Researcher: The site on ribosomal protein bL17 from a Clostridiales bacterium mixes greasy side chains with charges of both signs. How can an antibody Fv cover the former without stranding the latter?
Target: MFGKRKLGKTSAQRKAMLRQQVTDFLRDGKLETTYTRAKEVQPIAEKMIGLAKKGGLANYRNALSFITDEDVAKMLFDETSKKYAERNGGYTRVTRIGVRRGDAAEMAVIELV
Starting Fv: VH: QVQLQESGPGLVAPSQSLSITCTVSGFSLTSYAVNWVRQPPGKGLEWLGMIWFKDYTAYNSALKSRLSISKDNSKSQVFLKMNSLHTDDTARYYCAREKRNAMAYWGQGTTVTVSS VL: DIVLTQSPASLSASVGETVTITCRASGNIGDLLAWYQQKQGKSPQLLVYYADNLADGVPSRFSGSGSGTQYSLKINSLQPDDFGSYYCQHFGDTTTFGGGTKLEIK

Predicted structure:
Amino acid sequence: MFGKRKLGKTSAQRKAMLRQQVTDFLRDGKLETTYTRAKEVQPIAEKMIGLAKKGGLANYRNALSFITDEDVAKMLFDETSKKYAERNGGYTRVTRIGVRRGDAAEMAVIELV
Amino acid sequence: QVQLQESGPGLVAPSQSLSITCTVSGFSLTSYAVNWVRQPPGKGLEWLGMIWFKDYTAYNSALKSRLSISKDNSKSQVFLKMNSLHTDDTARYYCAREKRNAMAYWGQGTTVTVSS
Amino acid sequence: DIVLTQSPASLSASVGETVTITCRASGNIGDLLAWYQQKQGKSPQLLVYYADNLADGVPSRFSGSGSGTQYSLKINSLQPDDFGSYYCQHFGDTTTFGGGTKLEIK
């Protein structure tokens, strides 16, 4: 998930961007981005939902090690986790939606199920 | 702006109880945890305990039997109570807001002296 | 409970030097470690969180590093304003601070 800290600003910038995308996805329930990015977000988002289902302070602090917005973490633990109480995994879906016109990047939508 | 301010008794006799109030503004106690930390003169920081936004509390294991933390969300106040004071409890007492596994905002602290 | 051991307990350095303060945890703490600076008579101020993220407004000459059980705070090009005490801190089941490092400028 996180790379080494010996690399320059690019590695730190990529880490910061990924944290924000995961946080935004969990806030909104949906994120349109490149397919590659969606596949990076997906396992992390599923892990965060798993922590929220377990609940409690220790799991909440672990979720905040990645989620950048306290209100999103609170919502995840108070509201979102309840939707998946009877479900074990498979909380998200990635759907390819074609290529972006300018640079032909393969685009996708990641959604909460 | 986020602010925290401690208010305490100053001087307290041994064997008595200590009560300190942390008054907060700029954030809601229903959204963030508050931690209590003390510092004896010339010594390091010692965590005392915390109250989470869901009212769960946790305490320093060595002091747990003497500590109680509570809050009043509507008054934006967090309360620390410590029983059976010793002279070793003389310290500056701080409250601090926990956000994203860090404490960026601290009160000025209030000094409590435990002496006969 | 996790125990944090800071070293050195004190050190003296000249303006312009680079210093490193270490914090060793008794078990794996998963980078849930913060560093604080405390100047004489003042409240602690956050420097670093999550082991290596610089808090807002903190000069870039400060940096945190480490993983697992070993963590460091590095101060490049020491300034007169940097003297004081430094503490590492971990959030776990309970919270704990290191014993502190007193930095004195020659």
């Amino acid at each position: 998930m996180f790379g080494k800290r010996k690399l320059g600003k690019t590695s730190a910038q990529r880490k910061a961007m990924l944290r924000q995308q995961v946080t935004d996805f969990l806030r909104d329930g949906k994120l349109e981005t490149t397919y590659t990015r969606a596949k990076e977000v997906q396992p992390i988002a599923e892990k965060m939902i798993g922590l929220a289902k377990k609940g409690g302070l220790a799991n909440y602090r672990n979720a905040l090690s990645f989620i950048t917005d306290e209100d999103v973490a609170k919502m995840l633990f108070d509201e979102t986790s309840k939707k998946y109480a009877e479900r074990n995994g498979g909380y998200t879906r990635v759907t390819r939606i074609g290529v972006r016109r300018g640079d032909a990047a393969e685009m996708a939508v990641i959604e909460l199920v | 702006q986020v602010q925290l301010q401690e208010s305490g008794p100053g001087l307290v006799a041994p064997s008595q109880s200590l009560s300190i109030t942390c008054t907060v503004s700029g954030f809601s106690l229903t959204s963030y945890a508050v931690n209590w930390v003390r510092q004896p003169p010339g010594k390091g920081l010692e965590w005392l305990g915390m109250i989470w936004f869901k009212d769960y509390t946790a305490y320093n294991s060595a002091l747990k039997s003497r500590l109680s933390i509570s809050k009043d969300n509507s008054k934006s106040q967090v309360f620390l109570k410590m029983n059976s004071l010793h002279t070793d409890d003389t310290a500056r007492y701080y409250c601090a807001r926990e956000k994203r596994n860090a404490m960026a905002y601290w009160g000025q602290g209030t000094t409590v002296t435990v002496s006969s | 409970d996790i125990v944090l051991t800071q070293s050195p307990a004190s050190l003296s350095a000249s303006v312009g030097e680079t210093v490193t303060i270490t914090c060793r945890a008794s078990g794996n703490i998963g980078d849930l470690l913060a560093w604080y600076q405390q100047k004489q008579g003042k409240s602690p101020q956050l420097l670093v969180y999550y082991a290596d993220n610089l808090a807002d407004g903190v000069p870039s000459r400060f940096s945190g590093s480490g993983s697992g059980t070993q963590y460091s705070l590095k101060i490049n090009s020491l300034q007169p304003d940097d003297f004081g005490s430094y503490y590492c801190q971990h959030f776990g089941d309970t919270t704990t601070f290191g014993g502190g490092t007193k930095l004195e400028i020659k």

Modeller: Every structure here, and every verdict on binding, is computed rather than measured. Numbering runs sequentially along each chain. Antibody residues are labelled heavy or light, and all others are the target's. Our template is the best design so far, initially the starting Fv.

Researcher: Does heavy Lys54 to Glu hurt or help binding?

Modeller: It is predicted to hurt. The lysine forms a salt bridge with Asp78, which glutamate cannot do, and the variant has no reliable placement.

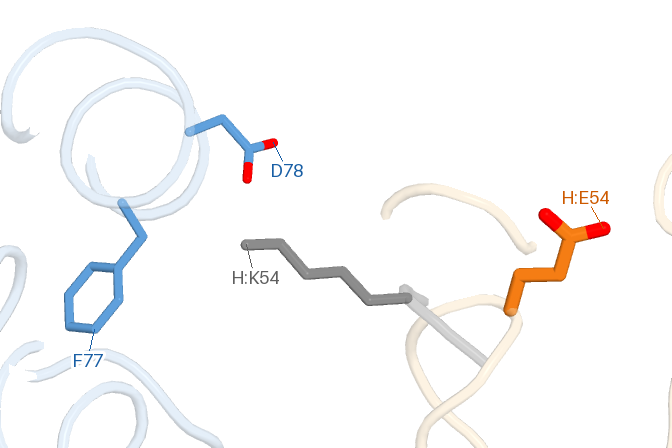
Heavy Lys54 to Glu, overlaid on the template's pose near Phe77 and Asp78, with the old side chain gray, the new orange and target residues blue. Here and below, any dashes link polar atoms that lie close in one sampled model; the description keeps to bonds found in a majority of the models.

Researcher: Is heavy Tyr32 to Glu with light Tyr50 to Ser worse than the template?

Modeller: No, they are predicted to be comparable. Heavy 32 trades contact with Glu70 for a like charge beside it, and light 50 loses Leu64 and Ser65. New contacts from light Leu32 to Arg61 and Asn62 may compensate.

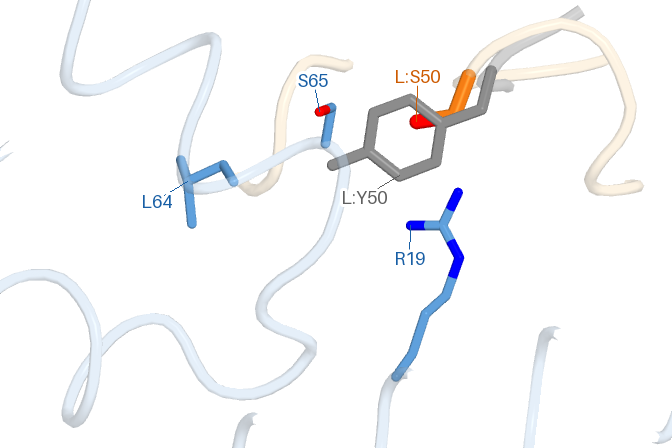
Light Tyr50 to Ser, with Arg19, Leu64 and Ser65.

Researcher: Evaluate heavy Tyr56 to Ile.

Modeller: It probably matches the template in predicted binding. The tyrosine rests on Leu57 while isoleucine makes no lasting contact, so that ring seems dispensable.

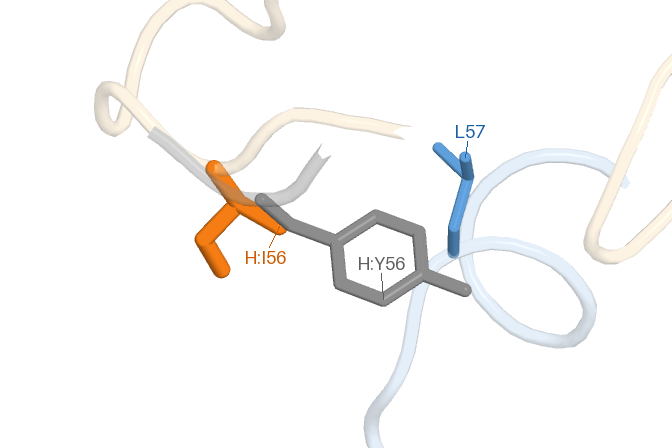
Heavy Tyr56 to Ile, with Leu57.

Researcher: With heavy Phe53 to Ile and light Thr95 to Arg, would binding strengthen?

Modeller: No, it is expected to weaken greatly. The phenylalanine lies against Tyr60 and Lys74, and the threonine grazes Arg61, where another arginine might be repelled. The variant's position is uncertain, and either mutation could be responsible.

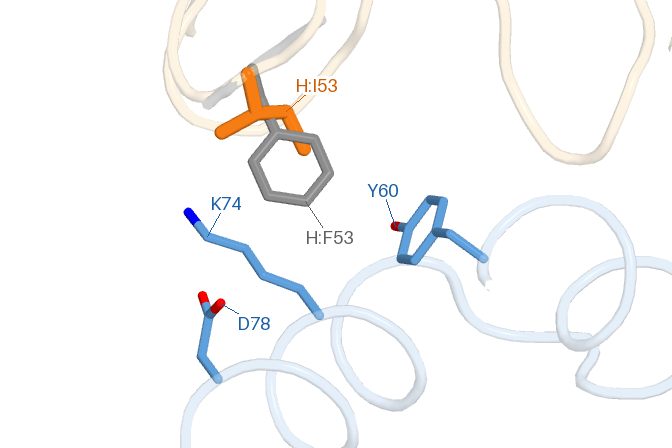
Heavy Phe53 to Ile, overlaid on the template's pose near Tyr60, Lys74 and Asp78.

Researcher: Do heavy Trp52 to Phe, heavy Arg100 to Lys and light Phe91 to Trp hurt or help?

Modeller: They hurt badly in the prediction. The original residues respectively cover Gly56, Leu57 and Tyr60, hydrogen-bond to Thr68's backbone and Glu70, and lean on Arg61. These substitutions look conservative, yet no dependable complex emerges.

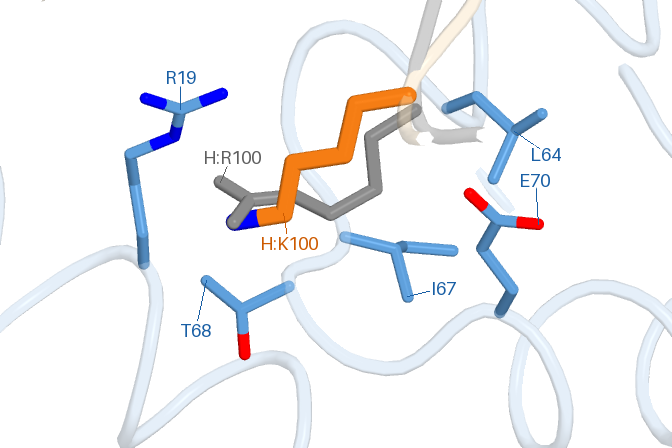
Heavy Arg100 to Lys, with Arg19, Leu64, Ile67, Thr68 and Glu70.

Researcher: Is heavy Tyr32 to Ser with heavy Asn101 to Tyr worse?

Modeller: Yes, predicted to be far worse, with no settled arrangement. Heavy Tyr32 touches Glu70, and heavy Asn101 hydrogen-bonds to Arg61's backbone. Heavy 32 has tolerated change before, so suspicion falls on a bulky ring replacing the small amide.

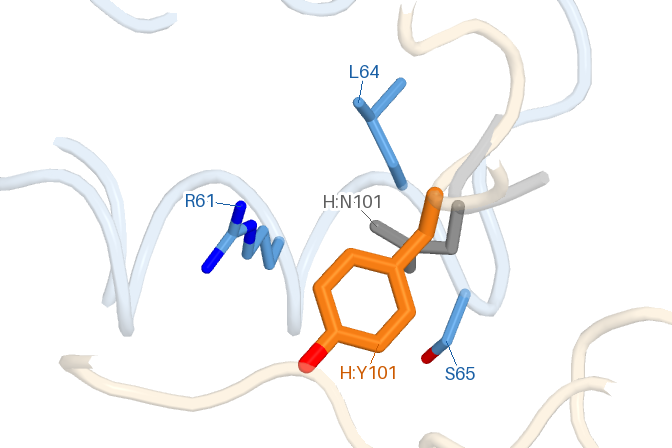
Heavy Asn101 to Tyr, with Arg61, Leu64 and Ser65.

Researcher: Evaluate light Leu32 to Asn with light Phe91 to Trp.

Modeller: Predicted binding is about level with the template's. Light 32 leaves Ser65, and the tryptophan only brushes Arg61. Heavy Arg100 swaps its backbone partner Thr68 for Leu64 and Ile67, perhaps offsetting those losses.

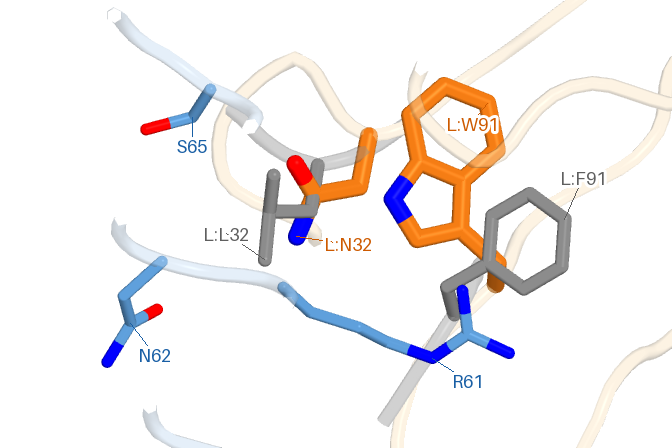
Light Leu32 to Asn and Phe91 to Trp, with Arg61, Asn62 and Ser65.

Researcher: Would heavy Trp52 to Val, Phe53 to Leu and Tyr56 to Ile together strengthen binding?

Modeller: Yes, in the prediction, and this becomes the template. Valine keeps only Tyr60, and isoleucine skims Gly56 and Leu57, but leucine adds Phe77 to Tyr60 and Lys74. Heavy Ser31 gains a hydrogen bond to Asp71, while heavy Lys54 loses its salt bridge. Smaller side chains may let the loop seat differently, though the credit belongs to the set.

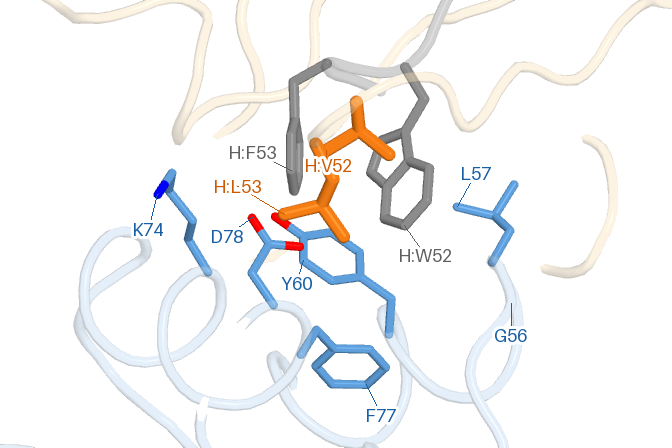
Heavy Phe53 to Leu and Trp52 to Val, with Gly56, Leu57, Tyr60, Lys74, Phe77 and Asp78.

Researcher: Does heavy Val52 to Leu hurt or help?

Modeller: It is predicted to hurt severely. Valine sits against Tyr60, while leucine yields no trustworthy placement. Tryptophan fits the starting loop, so size alone is an unlikely explanation. The remodelled loop may need valine's shape.

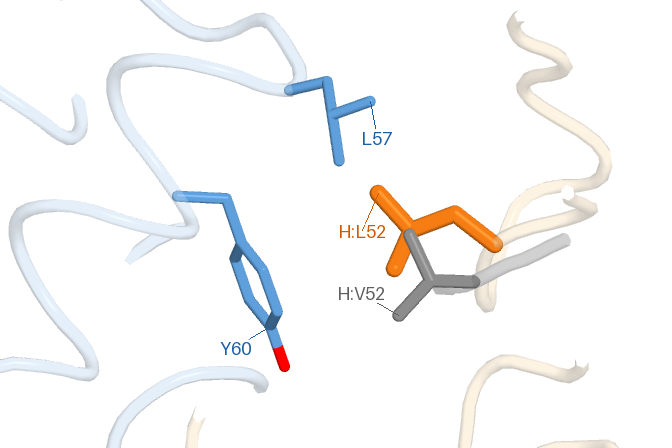
Heavy Val52 to Leu, with Leu57 and Tyr60.

Researcher: Is the variant with heavy Leu53 to Phe, heavy Arg100 to Lys and light Asp31 to Asn worse?

Modeller: Yes, far worse by prediction, and its docking is unresolved. In the template, the leucine reaches Phe77, the arginine contacts Thr68 and Glu70, and the aspartate has no regular partner. Lysine at heavy 100 again accompanies a large drop, but never alone.

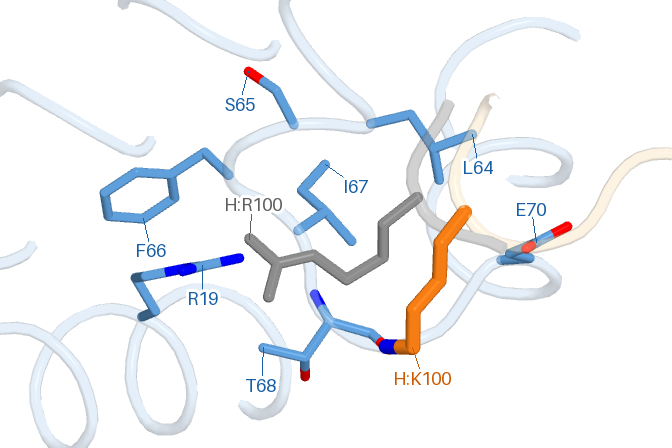
Heavy Arg100 to Lys, with Arg19, Leu64, Ser65, Phe66, Ile67, Thr68 and Glu70.

Researcher: Evaluate heavy Ile56 to Asn with heavy Asn101 to Leu.

Modeller: It probably falls far below the template, with no convincing modelled complex. The isoleucine only skims the target, whereas heavy Asn101 hydrogen-bonds to Arg61's backbone and side chain. Leucine's side chain cannot hydrogen-bond, making it the likelier cause.

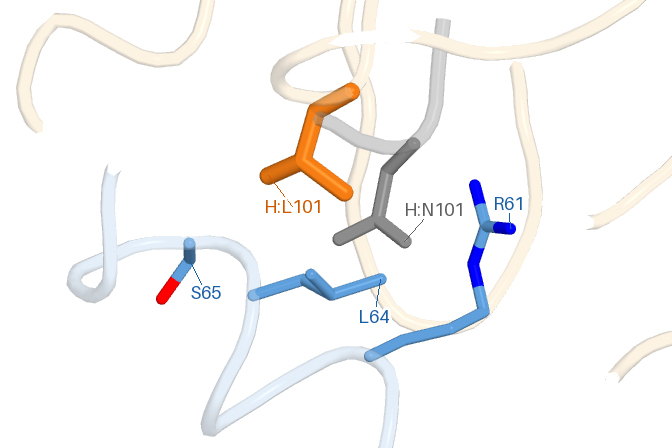
Heavy Asn101 to Leu, with Arg61, Leu64 and Ser65.

Researcher: If this template carried heavy Lys54 to Glu, would binding strengthen?

Modeller: Yes, it is predicted to, so we carry it forward. The lysine now has no stable partner, so the mutation no longer costs a salt bridge. Glutamate lies near the like-charged Asp78, however, and the contacts do not explain the gain.

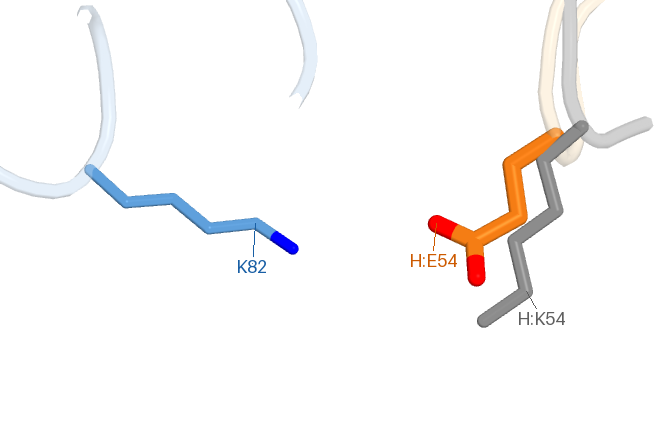
Heavy Lys54 to Glu, with Lys82.

Researcher: Do heavy Tyr32 to Leu, heavy Asn101 to Lys and light Gly92 to Gln hurt or help?

Modeller: They are predicted to hurt greatly. Heavy 32 still touches Glu70, and light 92 keeps its backbone bond to Arg61. The lysine holds Arg61's backbone and meets Leu64, but loses the bond to Arg61's side chain, plausibly a costly exchange.

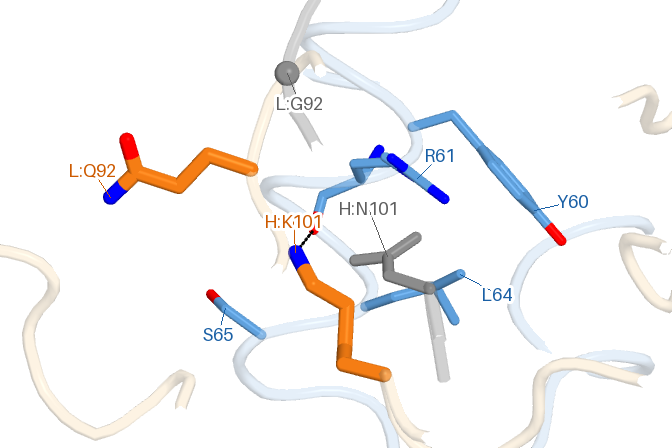
Heavy Asn101 to Lys and light Gly92 to Gln, with Tyr60, Arg61, Leu64 and Ser65.

Researcher: Is light Leu32 to Lys with light Gly92 to Gln worse?

Modeller: No, it is predicted to be better and becomes the template. Lysine hydrogen-bonds to Asn62, where leucine had no persistent contact. Light 92 loses its backbone bond to Arg61, but light Asp93 supplies one and touches Ala58. Neither mutation's share is isolated.

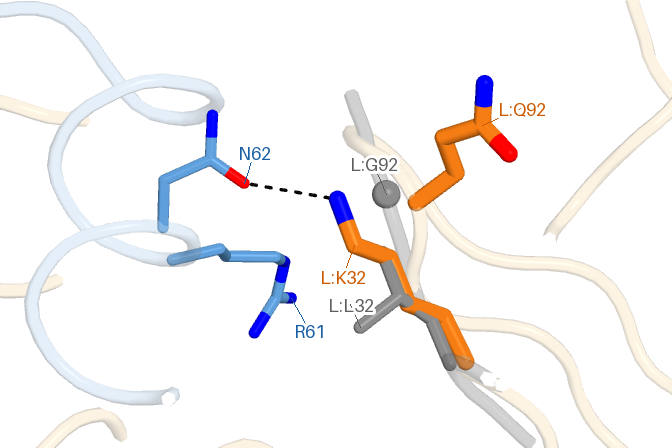
Light Gly92 to Gln and Leu32 to Lys, with Arg61 and Asn62.

Researcher: Evaluate heavy Ala58 to Leu with heavy Asn101 to Asp.

Modeller: It probably underperforms by a wide margin, and the predicted placement is unreliable. The alanine just reaches Leu57, so leucine might crowd it. Aspartate looks attractive beside Arg61, but lacks the amide hydrogens asparagine can donate to that residue's backbone.

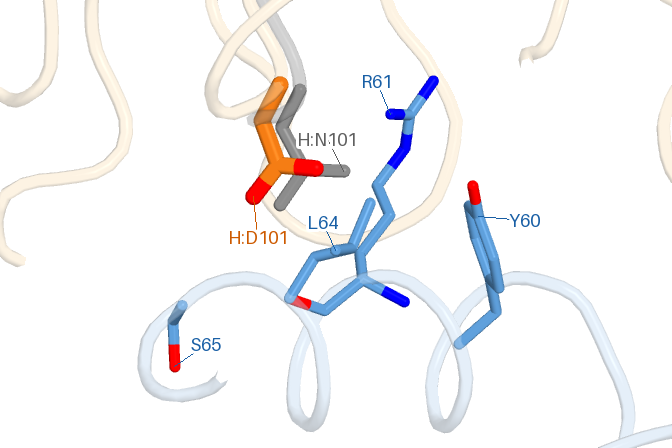
Heavy Asn101 to Asp, overlaid on the template's pose near Tyr60, Arg61, Leu64 and Ser65.

Researcher: Would heavy Met50 to Trp with heavy Leu53 to Phe strengthen binding?

Modeller: No, it is expected to weaken sharply. Tryptophan keeps Leu57 and adds Arg61, but phenylalanine loses Phe77, and heavy Ile56 leaves Gly56. The larger rings may disturb the loop's fit.

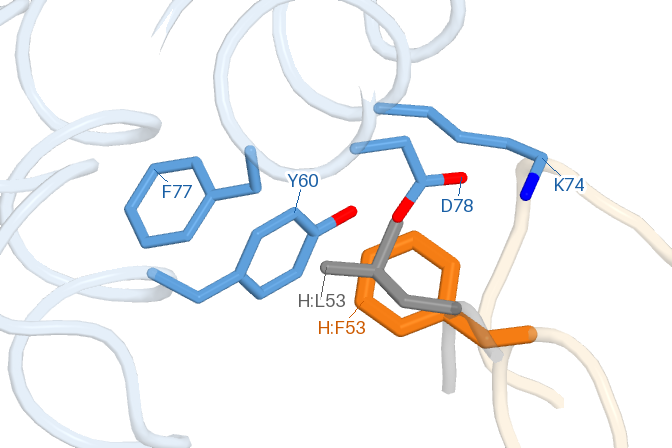
Heavy Leu53 to Phe, with Tyr60, Lys74, Phe77 and Asp78.

Researcher: Do heavy Ser31 to Arg and light Tyr50 to Lys hurt or help?

Modeller: They hurt heavily in the prediction. Arginine forms a salt bridge with Asp71 but gives up serine's contacts with Glu70 and Lys74. Lysine bonds to the backbone of Ser65, which tyrosine rested against, but brings positive charge near Arg19. Heavy Leu53 also loses Phe77. The new bonds apparently cannot repay these costs.

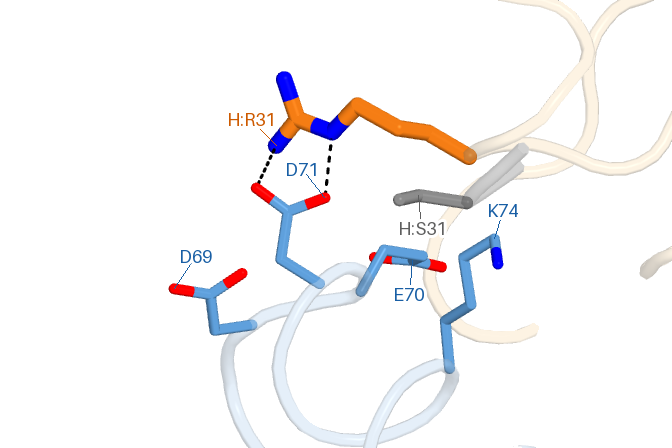
Heavy Ser31 to Arg, with Asp69, Glu70, Asp71 and Lys74.

Researcher: Which design comes out best?

Modeller: The one with heavy Val52, Leu53, Glu54 and Ile56, plus light Lys32 and Gln92. It is predicted to bind far better than the start, with a confidently modelled interface.
Final Fv: VH: QVQLQESGPGLVAPSQSLSITCTVSGFSLTSYAVNWVRQPPGKGLEWLGMIVLEDITAYNSALKSRLSISKDNSKSQVFLKMNSLHTDDTARYYCAREKRNAMAYWGQGTTVTVSS VL: DIVLTQSPASLSASVGETVTITCRASGNIGDKLAWYQQKQGKSPQLLVYYADNLADGVPSRFSGSGSGTQYSLKINSLQPDDFGSYYCQHFQDTTTFGGGTKLEIK

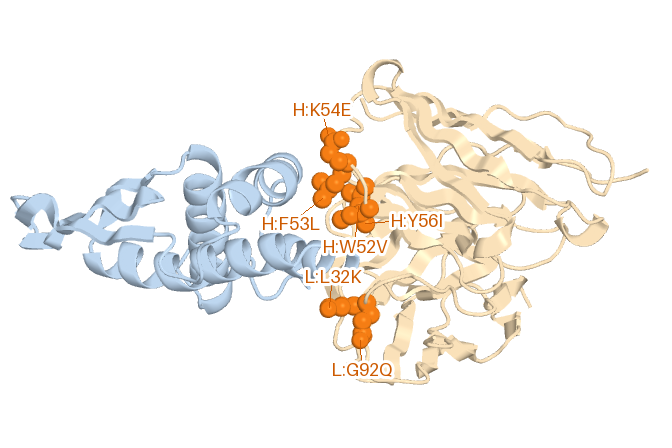
The final complex, target pale blue and antibody pale orange, with side chains that differ from the start as orange spheres.

Researcher: What does this target want from a binder?

Modeller: The predictions favor compact aliphatic side chains on the greasy patch: heavy Val52 on Tyr60, heavy Leu53 reaching Phe77, and heavy Met50 and Ile56 on Leu57. They favor surrounding Arg61 with heavy Glu98's salt bridge, heavy Asn101's amide, light Phe91's ring and light Asp93's backbone. Around these, heavy Ser31 bonds to Asp71, heavy Lys99 pairs with Glu70, heavy Arg100 holds Ser65's backbone and Glu70, and light Lys32 bonds to Asn62. The preferred charge at heavy 54 depends on the surrounding loop.

They disfavor leucine at heavy 52 and, on evidence from combined mutations only, replacing heavy Asn101 or Arg100, returning rings to the remodelled loop, and gaining a salt bridge at the expense of close fit.